Client: The target is the chemotaxis protein CheW from Eubacteriales, and the binder is a nanobody.

Target sequence: MAEETKNGYLELYCGDGYARVPMEQVGMILSRPEIIAVPGAPEDVAGMVYFHNRLIAVRYPQGAQRKSSYGCAVLICREDGGLYGLLADSLSGGDRLDTVYE

Starting design: QLQLQESGPGLVKPSETLSLTCTVSGGSIKGVLLRWGWIRQPPGKGLEWIGHINFKGFSLYNPSLENRVTISVDTSKNQFSLKLSSVTAADTAVYYCARSHVGRRDSDHRGQGTLVTVSS

Modelled complex:
């Protein structure tokens, strides 16, 4: 593991769902995203969100229940420069990163 | 104490570009849940959100201004900036820079504001 800042990881909670993402991979967090349904998508894919004229796939964290809305989509930077999203209703990490969406 | 201070010209000619810088002191601009934003208030009107950026350069803009706005960040200087192109008298306002968090609606720190007048 590389030398980390004191925050290290962002923890994402979505009902019973959970995910942990290295802080350096977090790009942007979209509040109250509008999720576009994709017929035939894999079970872990909730749909797509629109960001800067691109459609980005968003996924459920493992263990999450399907819902009609979510607090946020955490956009994660892949090594190839692409983005994907993870849905969450609350976030935890570092001394200033604990956020619960209303 | 975190402090935000707007700087830039107070007078801009029509059709030119309004350019402002916000200098952040007493704290770091880096934080993936922090949003560094610009808000303006035209005389006698309410506050209008212009846009925001995070320290990695990811930005969102007010759709009504999107084609004329660029917000940039320079982490080495602990600063972020606003450029608004093709200004008219309607862009005369007090401009504020602000910090907010992704899970909260209101900013938690805001600069004093700087009046920018668009006039010949």
């Amino acid at each position: 593991m590389a030398e980390e800042t004191k925050n290290g990881y962002l923890e994402l909670y979505c009902g019973d769902g959970y995910a942990r993402v290295p802080m350096e991979q977090v790009g942007m967090i979209l509040s109250r995203p509008e999720i576009i349904a994709v017929p035939g998508a894999p079970e872990d894919v909730a749909g797509m969100v629109y960001f800067h004229n691109r459609l980005i796939a968003v996924r459920y964290p493992q263990g999450a229940q399907r819902k009609s809305s979510y607090g946020c989509a955490v956009l994660i930077c892949r090594e190839d420069g692409g983005l994907y999203g993870l849905l969450a209703d609350s976030l935890s990490g570092g001394d200033r990163l604990d956020t619960v969406y209303e | 104490q975190l402090q935000l201070q707007e700087s830039g010209p107070g007078l801009v000619k029509p059709s030119e570009t309004l350019s402002l810088t916000c200098t952040v002191s007493g704290g770091s601009i880096k934080g993936v849940l922090l949003r560094w934003g610009w808000i303006r208030q035209p005389p006698g009107k309410g506050l209008e959100w212009i846009g925001h950026i995070n320290f990695k350069g990811f930005s969102l803009y007010n759709p009504s201004l999107e084609n004329r706005v660029t917000i940039s960040v320079d982490t080495s200087k602990n600063q972020f900036s606003l450029k608004l192109s093709s200004v008219t008298a309607a862009d005369t306002a007090v401009y504020y820079c602000a910090r907010s968090h992704v899970g909260r609606r209101d900013s938690d720190h805001r600069g004093q504001g700087t009046l920018v007048t668009v006039s010949s």

Where does the nanobody sit?

Consultant: It lies along CheW's Met23 to Ser31, a short helix leading into a strand, and also reaches the target's Phe51 and His52. Numbering is sequential along each chain, with no antibody scheme. All structures and effects here are computed predictions about the interface, not measurements. Each trial is compared with the reference, meaning the best design so far.

Client: Say we put p.Val102Gly into the binder's CDR3, where the valine rests against target Ile29. Gain, loss or no real change?

Consultant: A large predicted loss. The variant has no reliable pose, so its contacts are unknown. Glycine probably gives up a nonpolar contact and makes the loop floppier.

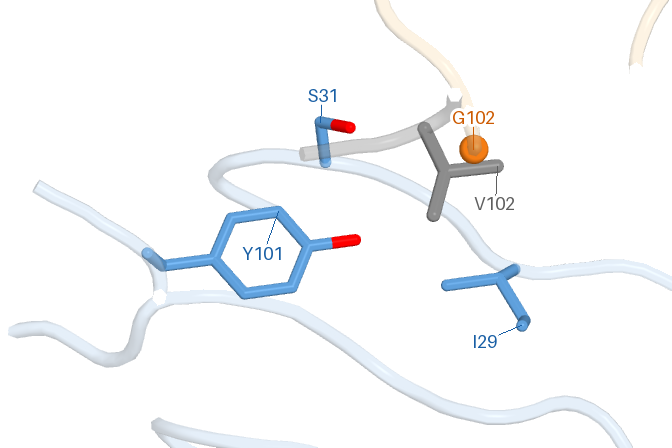
p.Val102Gly laid onto the reference pose, with the old side chain gray, the new residue orange, and target Ile29, Ser31 and Tyr101 blue. These views use one predicted model apiece and draw its polar contacts as dashes; only those that persist from model to model count as bonds in the text.

Client: Evaluate p.Leu33Phe in CDR1, where the leucine touches target Leu97: better, worse or equivalent?

Consultant: Equivalent, as modelled, so leucine stays. The nanobody adopts a different pose, with the phenylalanine against target Met23. One hydrophobic contact may simply stand in for another.

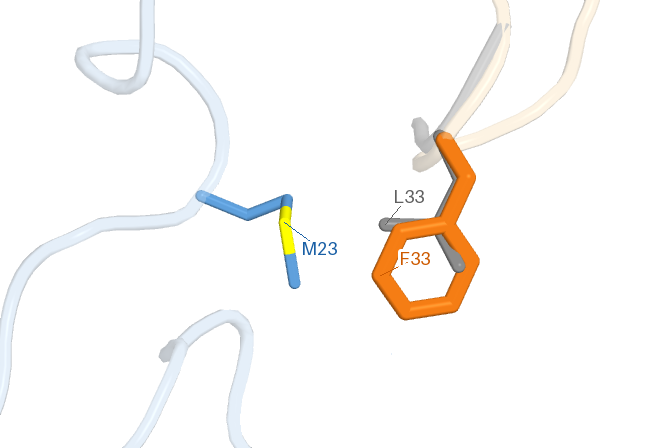
p.Leu33Phe near target Met23, with the old binder laid onto the new pose.

Client: Ser59 in CDR2 makes a backbone hydrogen bond to target His52. With p.Ser59Leu, is binding tightened or loosened?

Consultant: Loosened, by the look of the prediction, and no dependable pose emerges. Leucine has the same backbone groups, so that bond alone does not explain it. A bulky, nonpolar side chain may fit poorly here.

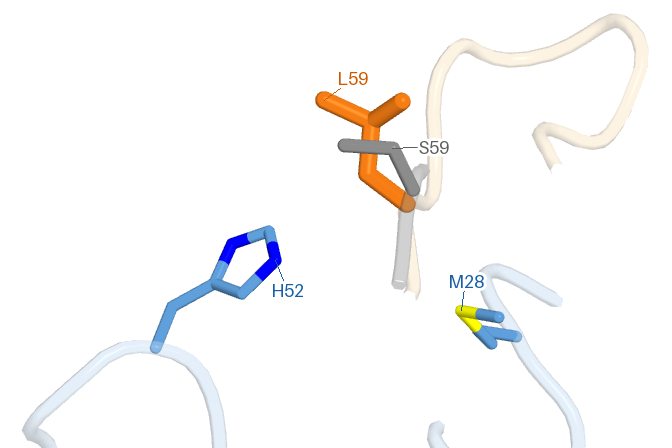
p.Ser59Leu laid onto the reference pose, beside target Met28 and His52.

Client: Back at binder Val102, which leans on target Ile29, is p.Val102Ala good or bad news?

Consultant: Bad news: predicted binding is far worse, and the binder cannot be placed with confidence. Since alanine fares like glycine, a lone methyl group seems unable to fill the valine's space.

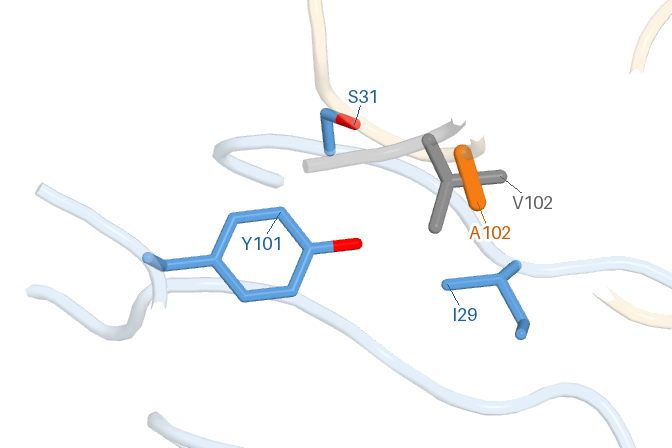
p.Val102Ala laid onto the reference pose, with target Ile29, Ser31 and Tyr101.

Client: Leu60 in CDR2 sits against target Met28. What is the net effect of p.Leu60Glu?

Consultant: A net gain in predicted binding, and this variant becomes the reference. Glu60 still lies against Met28, so the contacts do not explain the gain. Perhaps its methylene groups preserve the packing while its charged tip suits a partly exposed position.

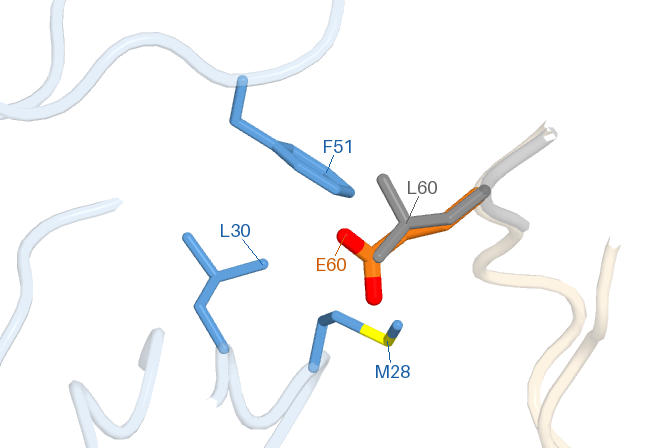
p.Leu60Glu with target Met28, Leu30 and Phe51.

Client: Say we introduce p.Gly31Asn in CDR1, where the glycine has no consistent target contact. Gain, loss or no real change?

Consultant: A predicted gain, so Asn31 joins Glu60 in the reference. It only grazes target Glu4 and Thr5, while the backbone of binder Val102 gains a hydrogen bond to target Tyr101. The benefit may be indirect, through how the loops settle.

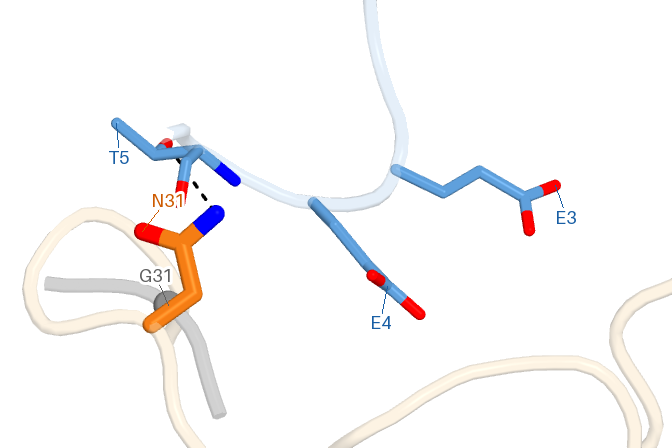
p.Gly31Asn with target Glu3, Glu4 and Thr5.

Client: Evaluate p.Arg104Leu in CDR3, where the arginine has no lasting contact with CheW: better, worse or equivalent?

Consultant: Equivalent in the prediction, and arginine stays. Leucine finds no steady partner either, which probably explains why removing the charge matters so little in this reference.

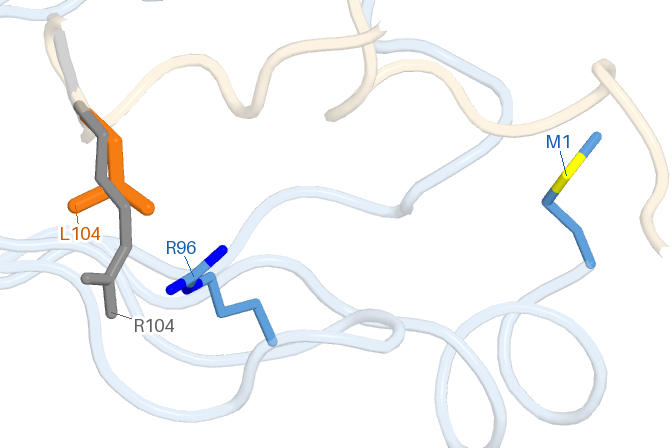
p.Arg104Leu with target Met1 and Arg96.

Client: Arg35 in CDR1 hydrogen-bonds to target Ser31 and the backbone of target Ile29. Does p.Arg35Tyr tighten or loosen binding?

Consultant: It is expected to loosen it. Tyrosine keeps the bond to Ile29 and leans on target Met28, but the bond to Ser31 goes, as does binder His101's contact with target Thr99. Arginine's several hydrogen-bond donors probably bridge this strand better than a single hydroxyl can.

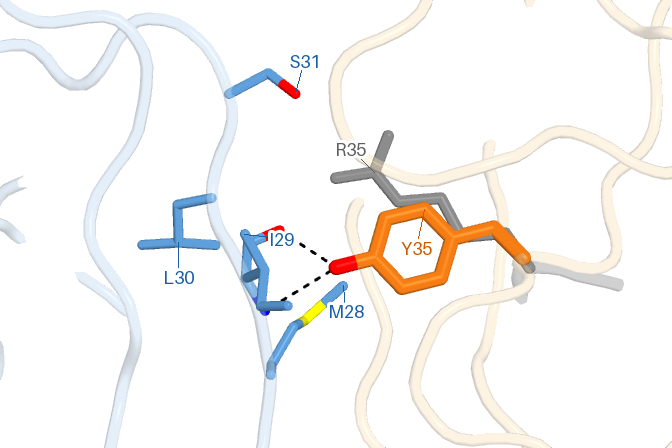
p.Arg35Tyr with target Met28, Ile29, Leu30 and Ser31.

Client: Binder Val102 now touches target Ile29 and makes backbone hydrogen bonds to target Ser31 and Tyr101. Is p.Val102Ile good or bad news?

Consultant: Bad news, with a large drop in predicted binding and no trustworthy pose. Isoleucine adds just one methylene group. Taken with glycine and alanine, this suggests a snug space that tolerates neither less bulk nor more.

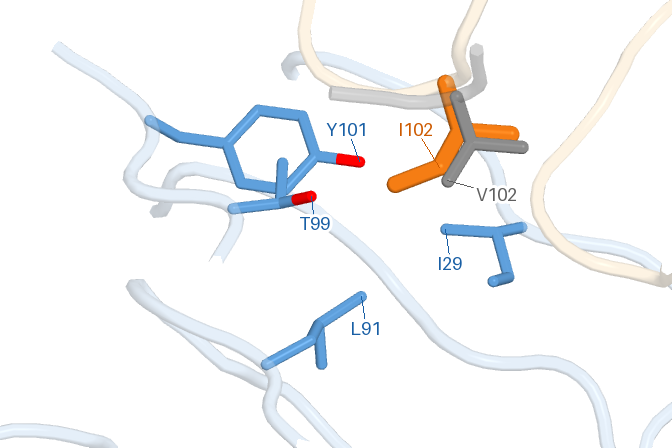
p.Val102Ile with target Ile29, Leu91, Thr99 and Tyr101.

Client: Leu34 in CDR1 has no stable contact with the target. What is the net effect of p.Leu34Ile?

Consultant: No net effect is predicted, so leucine remains. Isoleucine does not engage CheW either. Binder His101 trades its contact with target Thr99 for packing and a hydrogen bond with target Asp98, possibly an even exchange.

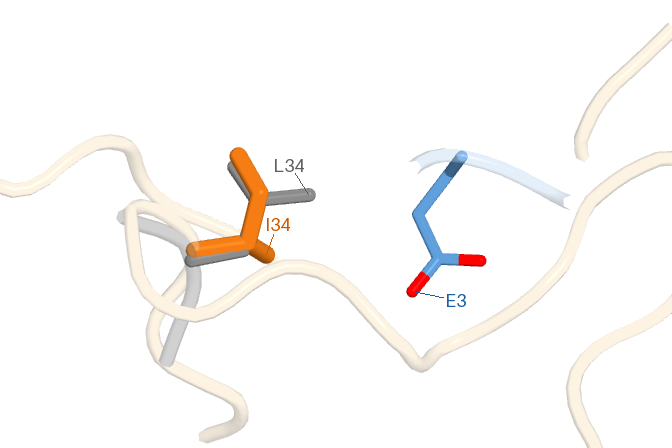
p.Leu34Ile with target Glu3.

Client: Say we make p.Arg104Lys, with that binder arginine still lacking a regular partner. Gain, loss or no real change?

Consultant: No real change in computed binding, and the reference stands. Lysine also makes no steady contact. Keeping the charge and removing it come out alike, so this side chain seems to contribute little at this stage.

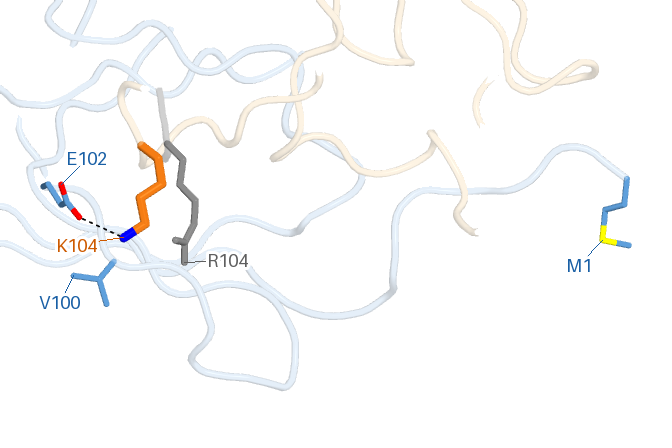
p.Arg104Lys with target Met1, Val100 and Glu102.

Client: Evaluate p.Asn31Gln, where the binder's asparagine just brushes target Glu4 and Thr5: better, worse or equivalent?

Consultant: A far worse binder, as predicted. Glutamine lies against target Asp95 instead, and binder Lys56 gains a hydrogen bond to the backbone of target Met23. Those contacts do not account for the drop. Glycine and asparagine both adopt backbone angles that are harder for glutamine, so loop shape may be the reason.

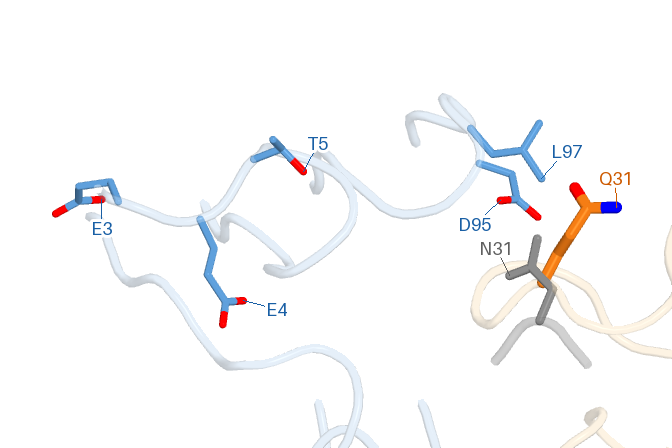
p.Asn31Gln with target Glu3, Glu4, Thr5, Asp95 and Leu97.

Client: Gly103 in CDR3 makes a backbone hydrogen bond to target Tyr101. With p.Gly103Trp, is binding tightened or loosened?

Consultant: Loosened, going by the prediction. Tryptophan settles on target Leu91 and the pose shifts. Binder Val32 loses target Met23, binder His101 loses target Thr99, and binder Val102 loses its bond to Tyr101. The large ring seems to fit only by displacing the nanobody.

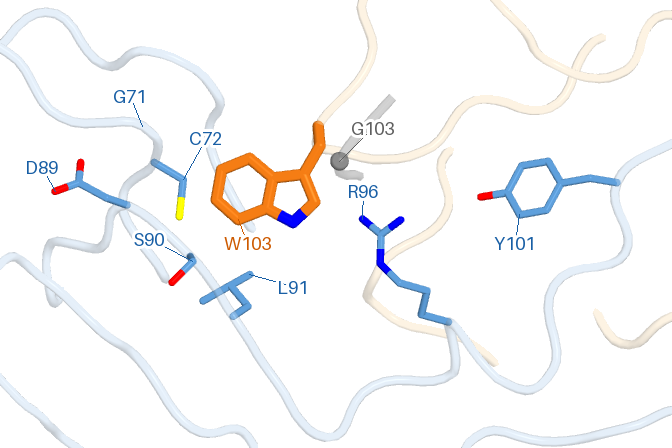
p.Gly103Trp with target residues including Leu91, Arg96 and Tyr101.

Client: Lys56 in CDR2 hydrogen-bonds to the backbone of target Glu24 and Val26. Is p.Lys56Arg good or bad news?

Consultant: Bad news for predicted binding. Arginine bonds to the backbone of target Met23 and Val26 and rests against Glu24 and Gly27, while binder His101 loses target Thr99. The charge is unchanged, so lysine's compact tip probably fits the carbonyls at this helix end better.

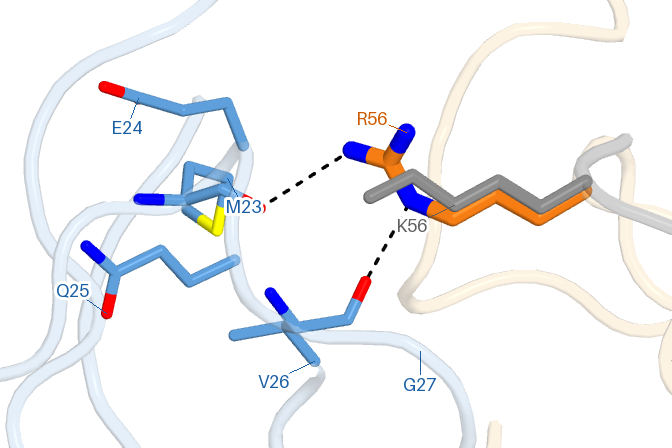
p.Lys56Arg with target Met23 through Gly27.

Client: What is the net effect of p.Gly103Ala, at the binder glycine whose backbone bonds to target Tyr101?

Consultant: A large net gain in predicted binding, making this the reference. Ala103 nestles against target Asp98 and Val100 and bonds backbone to backbone with Tyr101. Binder His101 now touches Asp98, and binder Arg104 forms a salt bridge with that aspartate, though it also nears the like-charged target Arg96.

In exchange, binder Phe58 loses target Leu83, His101 loses target Thr99, and binder Val102 loses its bond to Tyr101. A methyl group plausibly steadies the loop and fills a gap too small for tryptophan.

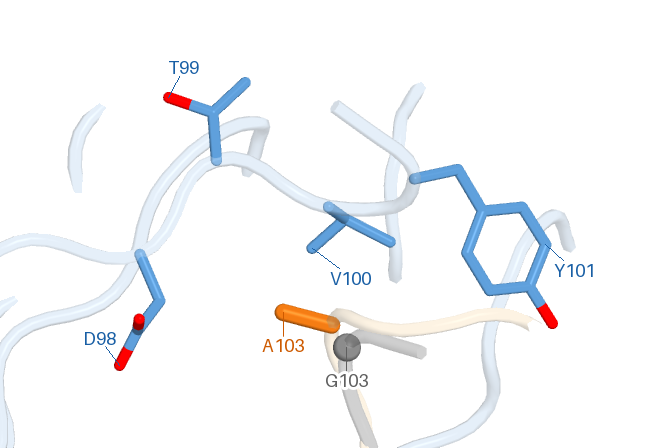
p.Gly103Ala with target Asp98, Thr99, Val100 and Tyr101.

Client: Say we put p.Phe58Ile into CDR2, where the ring covers target Gly27, Met28 and Phe51. Gain, loss or no real change?

Consultant: A large predicted loss. Isoleucine touches the same residues, so the partners alone do not explain it. A broad, flat ring probably covers the glycine and meets Phe51 more closely than a branched chain does.

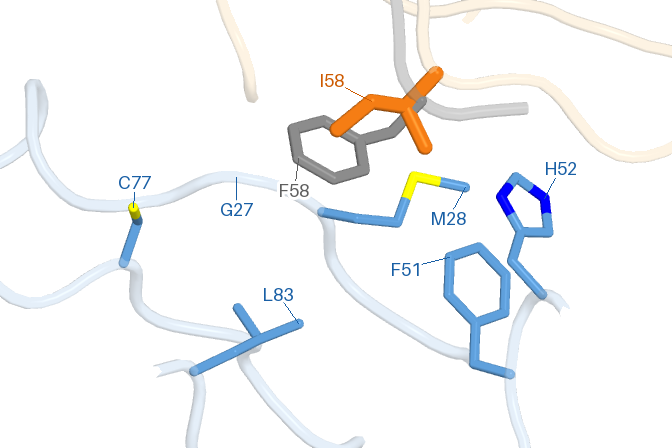
p.Phe58Ile with target residues including Gly27, Met28 and Phe51.

Client: Which design is best overall?

Consultant: The one carrying p.Gly31Asn + p.Leu60Glu + p.Gly103Ala. It is predicted to bind far better than the start, and its interface is modelled with confidence.

Final design: QLQLQESGPGLVKPSETLSLTCTVSGGSIKNVLLRWGWIRQPPGKGLEWIGHINFKGFSEYNPSLENRVTISVDTSKNQFSLKLSSVTAADTAVYYCARSHVARRDSDHRGQGTLVTVSS

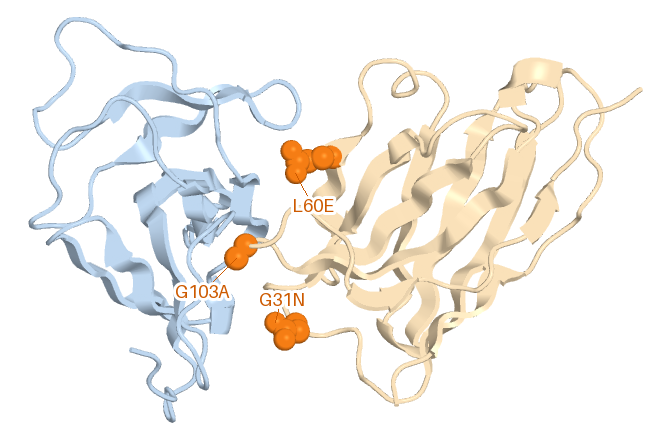
The whole final complex, with CheW pale blue, the nanobody pale orange, and the side chains of binder Asn31, Glu60 and Ala103 as orange spheres.

Client: What does this target want from a binder?

Consultant: The predictions favor hydrogen bonds to CheW's backbone between Glu24 and Ile29, supplied by binder Arg35, Asn54 and Lys56, though Asn54 is never varied. Alongside these, they favor closely fitted nonpolar side chains: an aromatic ring at binder position 58 over target Gly27, Met28 and Phe51, valine at 102 against target Ile29, and a small alanine at 103 beside target Asp98 and Val100. Elsewhere on the binder, they prefer asparagine at 31, serine at 59 and glutamate at 60.

Binder positions 33, 34 and 104 tolerate the substitutions tried, although the trials at 104 precede its salt bridge. The predictions argue against resizing Val102, adding much bulk at 59 or 103, lengthening Asn31, or replacing Arg35 with tyrosine. Even keeping the charge at 56 or the hydrophobic character at 58 is not enough, so they favor matching shape as well as chemistry.